Designing a minibinder against a VapC toxin

The target was a VapC family toxin from a type II toxin-antitoxin system of Thermofilum pendens. The site was a largely hydrophobic surface of helices, strands and loops, with polar residues interspersed. The starting binder had 67 residues, forming two helices joined by a loop.

Target sequence: MPHSDEYTRLLPVDLGKLKAHVTTLTVLEVLTFIYYSQRASVQNDAFEAISRLYELVPLAPKLIIRAAQLYADCLHHNYVPEVVDLVNVSAALENNLVLVSASPSNYRAYEKYGVVVIGVQDLVSVLDKI

Starting binder: MKKEYKGLYDTAKNFVKVSLALFDSIEKNPEKFGVDEDELDLIKFLKKILKDVLEEFEKIDEAMKKA

The predicted pose of the binder on its target:
């Protein structure tokens, strides 16, 4: 199970609030699908809701540099990553976050870089205990 | 949905599943997570959007099985 010190930043226990983070690249892809599948009345407010409930992690220079370094390392080891997955891994590393995924096994190739990945069931367990 | 859109679909589906689980847990005890009434209203609004999107995923998944 997660160690308390390692997860303090991801679950803002010291502040008494949970602070979920999402990369702006993930938001772009999520909004694209929302706009593709939903009516205009829903589209107008979706980004506002996401941006108020989540801390957005922008594709800033530090994140770009780390993602590029990891991408190059993956290619040297004959692994072609999904770019959004790589950016999310890099964001988690840069911000000391735990990455939550519905398919955490897809991230096993990235664990050597130090990212901690948990699934939805693990997330629910953690949230129940705090 | 075409093969070339699979990455977009997977990203959206993952976000929806994680977010719904997170918001379900928060709604059970909002005070525990420091969530006020305004934030809870936003959570309820976003959950409704994400549930509608999840239903669309199910239609897409069914269409893919029949193709």

All structures and binding changes described here were computed predictions, not observations. Each round applied several mutations to the running best binder and was compared with it.

Round 1 combined F15V, G34K and E56D. In the binder's first helix, Phe15 lay against target Val22, Val30, Ile50 and Tyr54, while loop Gly34 and second-helix Glu56 only grazed the target. The predicted binding outcome was a loss. Val15 reached just target Thr26 and Val30. New hydrogen bonds, from Lys34's backbone to target Gly16 and from Asp56 to target Ser37, apparently could not make up for an underfilled hydrophobic pocket.

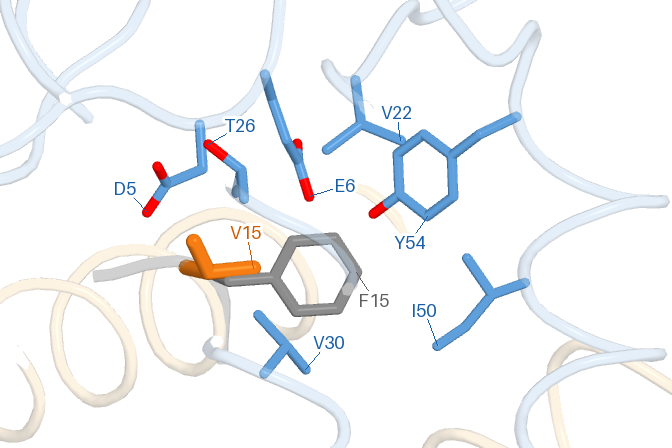
F15V near target Val22, Val30, Ile50 and Tyr54, with the old side chain gray, the new one orange and target residues blue. Each close-up shows one of several predicted models, with close polar atoms joined by dashes; the text goes by what most predictions agree on, which may be fewer bonds.

Round 2 paired V18Y with G34L. Binder Val18, in the first helix, rested on the target strand at Val100 and Ser101, and Gly34 skimmed target Gly16 and Lys17. The predicted effect on binding was negative. Leu34 met target Lys17, but Tyr18 kept only Val100, suggesting that a large ring fitted the strand less neatly.

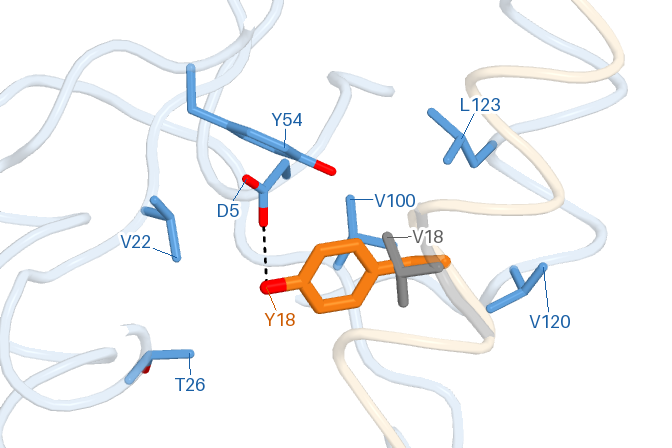
V18Y near target Val22, Val100 and Leu123.

Round 3 introduced L22K, G34R and F57A. First-helix Leu22 touched target Leu18, Gly34 was hardly engaged, and second-helix Phe57 leaned on target Phe33. Predicted binding held, and the running best was retained. Lys22 lay along target Ala20, Tyr54 and Leu127, Arg34 found no lasting partner, and Ala57 still reached Phe33. Lysine's long hydrocarbon stem may have stood in for leucine.

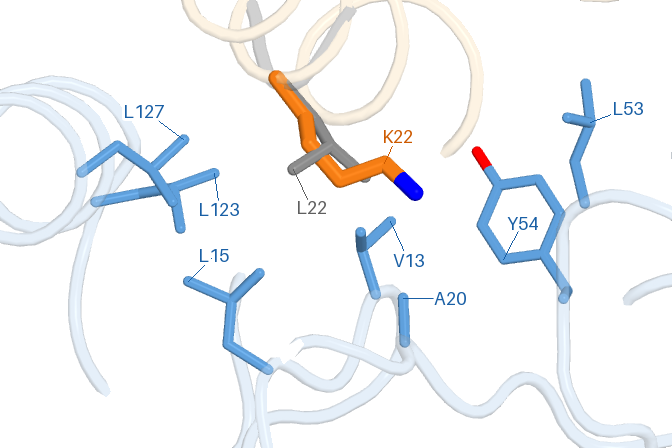
L22K near target Ala20, Tyr54 and Leu127.

Round 4 brought F33M, I43F and V53L. The binder's loop Phe33 covered target Leu127 and Ile130. In the second helix, Ile43 touched target Leu53, and Val53 touched target Phe33 and Gln38. The modelled outcome was a loss. Phe43 kept its partner and binder Leu53 met target Phe33 and Ile34, but Met33 made only glancing contact. Binder Lys32 also lost its hydrogen bonds to the target backbone at Leu127 and Asp128, so the loop may have loosened.

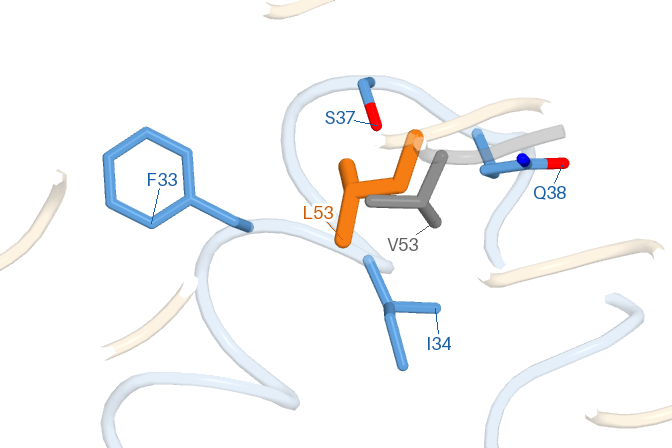
V53L near target Phe33, Ile34 and Gln38.

Round 5 made T11K and A21L in the first helix. Thr11 touched target Thr26 and hydrogen-bonded to Glu29, while Ala21 brushed target Val120 and Val124. The computed effect on binding was negative. Leu21 settled against Val120, and Lys11 lay against target Tyr7 and Glu29 without the hydrogen bond. A short hydroxyl side chain perhaps suited that glutamate better than a long, oppositely charged one.

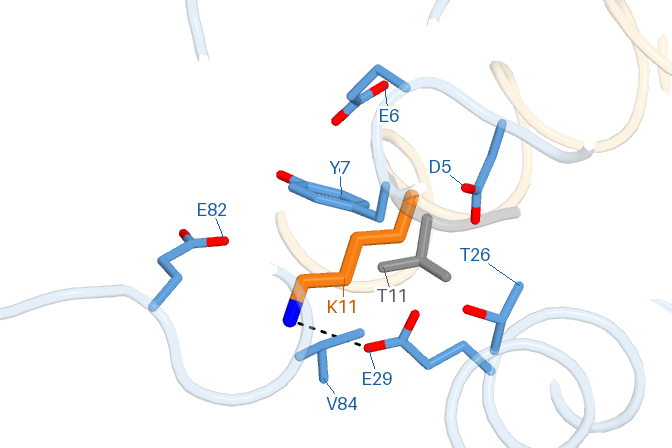
T11K near target Tyr7, Thr26 and Glu29.

Round 6 combined F15L and I49R. Binder Phe15 occupied the pocket around target Val30, and second-helix Ile49 touched target Ile34, Val42 and Ala46. Predicted binding worsened. Leu15 kept the same partners, but Arg49 traded its hydrophobic neighbors for a hydrogen bond to target Ser41 and a salt bridge to Asp45. The binder shifted position, possibly because arginine's charge favored leaving that nonpolar patch.

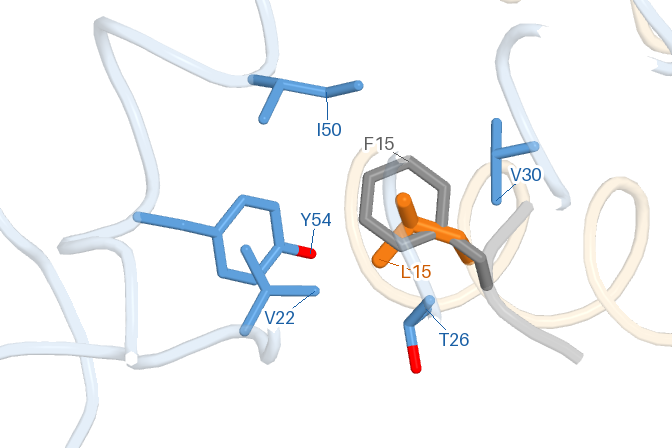
F15L near target Val22, Val30, Ile50 and Tyr54.

Round 7 paired G7F with F33Q. First-helix Gly7 scarcely reached target Glu29, and binder Phe33 sat on target Leu127 and Ile130. Against the running best, the predicted outcome was a loss. Phe7 met Glu29, but Gln33, like methionine before it, only skimmed the target. Those aliphatic target residues probably preferred a broad, rigid ring to a flexible chain.

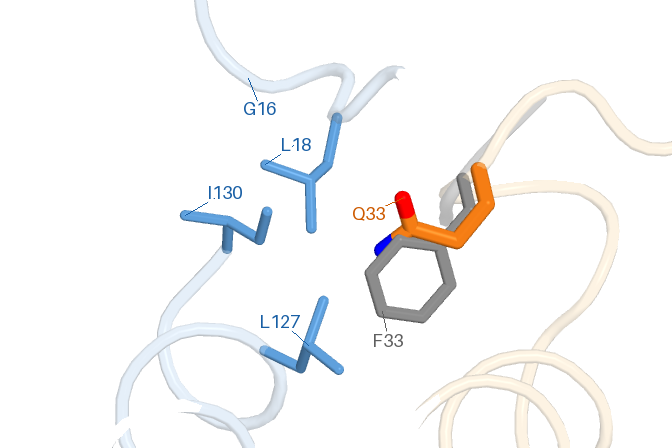
F33Q near target Leu18, Leu127 and Ile130.

Round 8 introduced N14F and V18A. First-helix Asn14 hydrogen-bonded to target Ser101 and the backbone of Ala102, and Val18 rested on target Val100 and Ser101. The expected effect on binding was negative. Phe14 touched target Ala102, Ser103 and Asn106 but could not replace the hydrogen bonds, while Ala18 was nearly out of reach. Either the lost polar contacts or the lost packing could have been responsible.

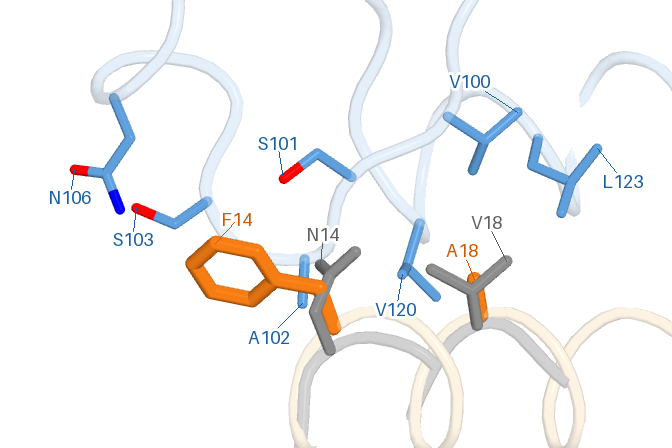
N14F and V18A near target Val100, Ser101, Ala102 and Asn106.

Round 9 brought F15Y and E56K. Binder Phe15 contacted target Val22, Val30, Ile50 and Tyr54, and Glu56 grazed target Ser37 and Gln38. Modelled binding worsened. Lys56 hydrogen-bonded to the backbone of Ser37, while Tyr15 gained target Thr26 and lost Ile50. Burying a hydroxyl is costly without a partner, which may have counted against tyrosine.

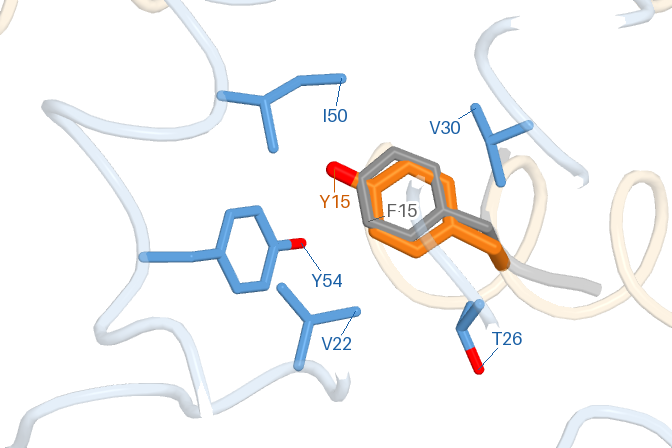
F15Y near target Thr26, Val30, Ile50 and Tyr54.

Round 10 combined L8Y, V18F and K32L. First-helix Leu8 touched target Glu29 and Thr32, Val18 lay on the target strand, and loop Lys32 hydrogen-bonded to the target backbone at Leu127, Asp128 and Ile130. The predicted outcome was a large loss. Tyr8 kept only Glu29, and Phe18 spread across target Ala20, Tyr54, Val100 and Leu123. Leu32 still touched Ile130 but had no amine to donate hydrogen bonds. Losing that anchor was a plausible cause, though crowding by the new rings could have contributed.

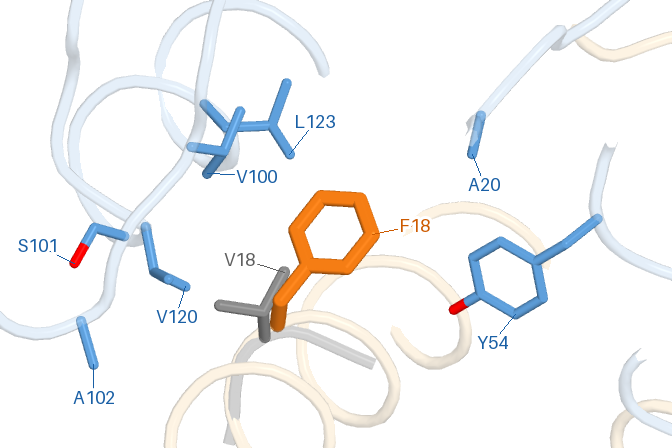
V18F near target Ala20, Tyr54, Val100 and Leu123.

Round 11 introduced G7H, L42T and V53A. Binder Gly7 was just within reach of target Glu29, second-helix Leu42 lay on target Arg52 and Leu53, and Val53 touched target Phe33 and Gln38. The predicted effect on binding was positive, and this design became the running best. His7 hydrogen-bonded to Glu29 and touched target Glu82 and Val84. Thr42 kept its neighbors, added target Ala49 and hydrogen-bonded to Arg52. Ala53 met target Phe33 and Ile34, and its backbone hydrogen-bonded to Ser37. Polar groups facing charged partners and a closer approach at position 53 may all have helped, but none was tested alone.

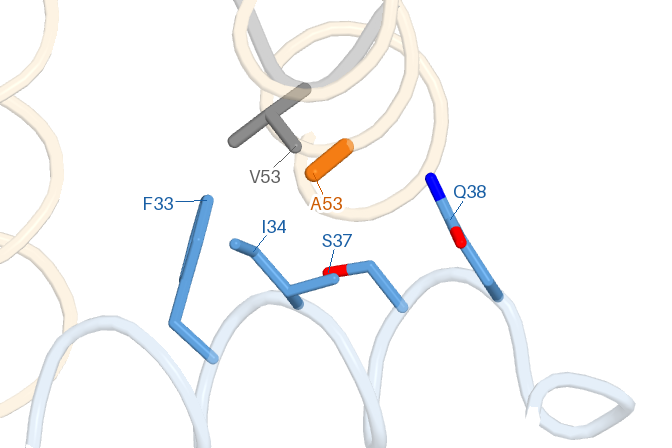
V53A near target Phe33, Ile34 and Ser37.

Round 12 paired N14D with L54K. Binder Asn14 now rested on target Ala102, and second-helix Leu54 on target Phe33. Predicted binding held, leaving the running best unchanged. Asp14 hydrogen-bonded to target Ser101 and the Ala102 backbone, whereas Lys54 made no stable contact and binder Ala53 lost its bond to target Ser37. Gains and losses may have cancelled.

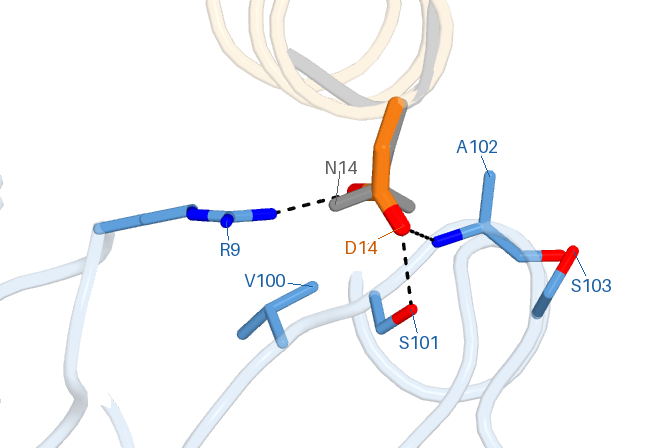
N14D near target Ser101, Ala102 and Ser103.

Round 13 made E39L and L46Q in the second helix. Glu39 only brushed target Leu53, while Leu46 nestled among target Ala49, Ile50 and Leu53. The computed binding outcome was a large loss. Leu39 remained peripheral, Gln46 kept only Leu53, and the binder moved on the target. A polar amide in this hydrophobic patch was the likelier culprit.

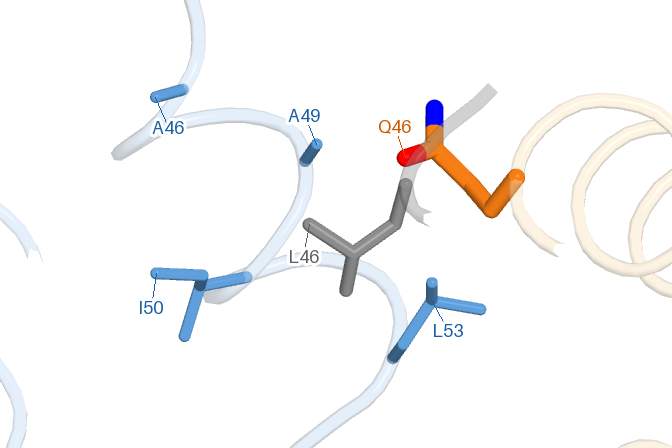
L46Q near target Ala49, Ile50 and Leu53.

Round 14 combined L8A and I49S. Binder Leu8 touched target Glu29, Thr32 and Phe33, and Ile49 touched target Ile34 and Ala46. The modelled effect on binding was negative. Ala8 kept only Glu29, and Ser49 had no consistent partner. Both shorter side chains probably left nonpolar surface uncovered.

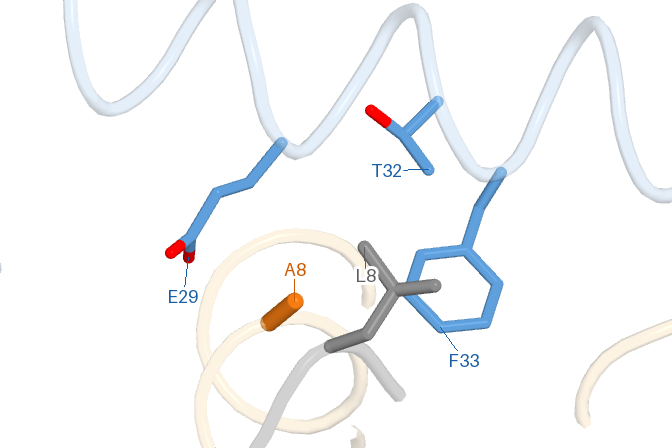
L8A near target Glu29, Thr32 and Phe33.

Round 15 brought F15S, F33M and L54Y. Binder Phe15 filled its pocket, binder Phe33 covered target Leu127 and Ile130, and Leu54 touched target Phe33. Predicted binding worsened. Ser15 and binder Tyr54 made only faint contact, Met33 kept just Leu127, and His7 lost its hydrogen bond to target Glu29. Reduced hydrophobic packing was the likely reason, with the share of each mutation unresolved.

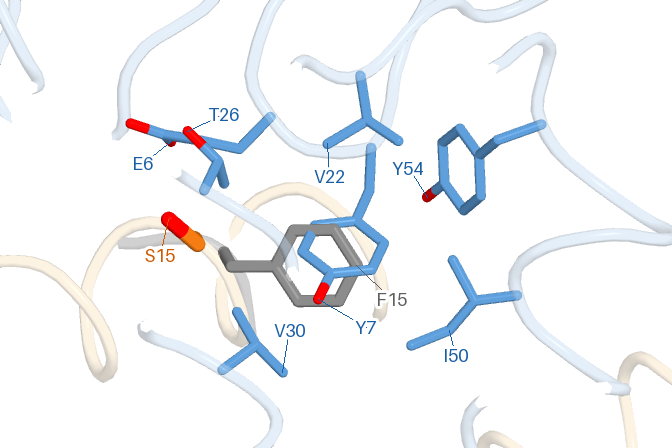
F15S near target Val22, Val30, Ile50 and Tyr54.

Round 16 paired Y5L with E39L. Tyr5, early in the binder's first helix, grazed target Tyr36, and Glu39 grazed target Leu53. The predicted binding outcome was a gain, and this design became the running best. Leu5 settled against Tyr36, and binder Tyr9 regained contact with target Phe33. Leu39 stayed at the fringe of target Arg52 and Leu53, so the contacts pointed to snugger first-helix packing, although removing a charge might also have helped. Leu39's presence here strengthened the case against L46Q in round 13.

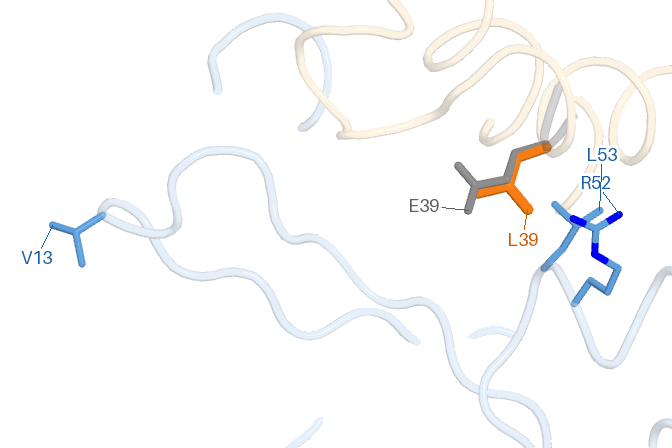
E39L near target Arg52 and Leu53.

Round 17 introduced Y9K and N14D. Binder Tyr9 lay on target Phe33, and Asn14 hydrogen-bonded to the backbone of target Ala102. The predicted effect on binding was negative. Asp14 kept that bond and added one to target Ser101, but Lys9 scarcely reached Phe33. Since N14D had been part of a neutral round, the lost aromatic contact was the more likely cause.

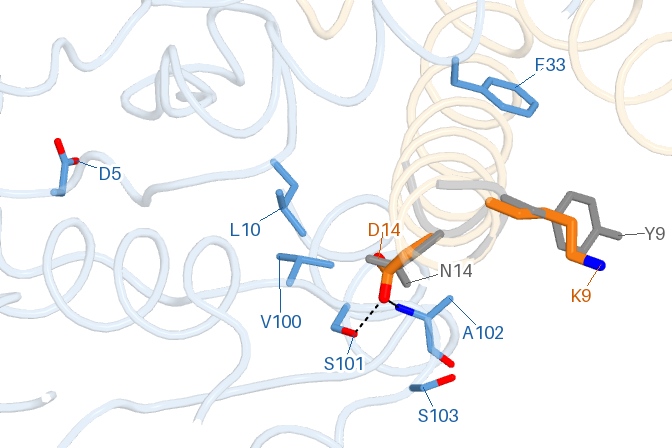
N14D and Y9K near target Phe33, Ser101 and Ala102.

The best design overall came from round 16 and carried Y5L, G7H, E39L, L42T and V53A. It was predicted to bind far better than the start, with a confidently modelled interface.

Final binder: MKKELKHLYDTAKNFVKVSLALFDSIEKNPEKFGVDEDLLDTIKFLKKILKDALEEFEKIDEAMKKA

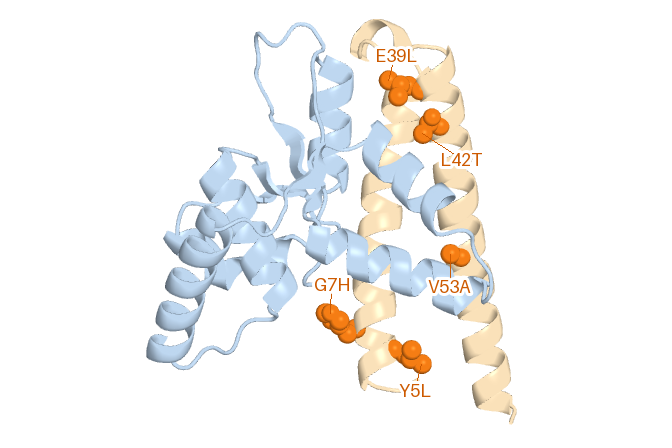
The final complex, with the target pale blue, the binder pale orange and side chains that differ from the start as orange spheres.

Because mutations always came in groups, the preferences at single positions remained inferences. The predictions favored a hydrophobic core: binder Phe15 against target Val22, Val30 and Tyr54, Leu46 against target Ala49, Ile50 and Leu53, and Ile49 against target Ile34 and Ala46. They favored medium-sized Val18 on the target strand, Leu8 and Tyr9 around target Phe33, small Ala53 beside it, and Leu5 on target Tyr36. In the binder's loop, they favored aromatic Phe33 over target Leu127 and Ile130, with Lys32 donating hydrogen bonds to the nearby target backbone.

Elsewhere, the predictions favored compact polar side chains with specific partners: binder His7 and Thr11 for target Glu29, Thr42 for target Arg52, and Asn14 for the backbone of target Ala102. They argued against replacing either binder Phe15 or Phe33, putting polar groups at binder positions 46 or 49, enlarging or shrinking Val18, and removing the amine of Lys32. New hydrogen bonds did not rescue predicted binding in designs that gave up core hydrophobic packing.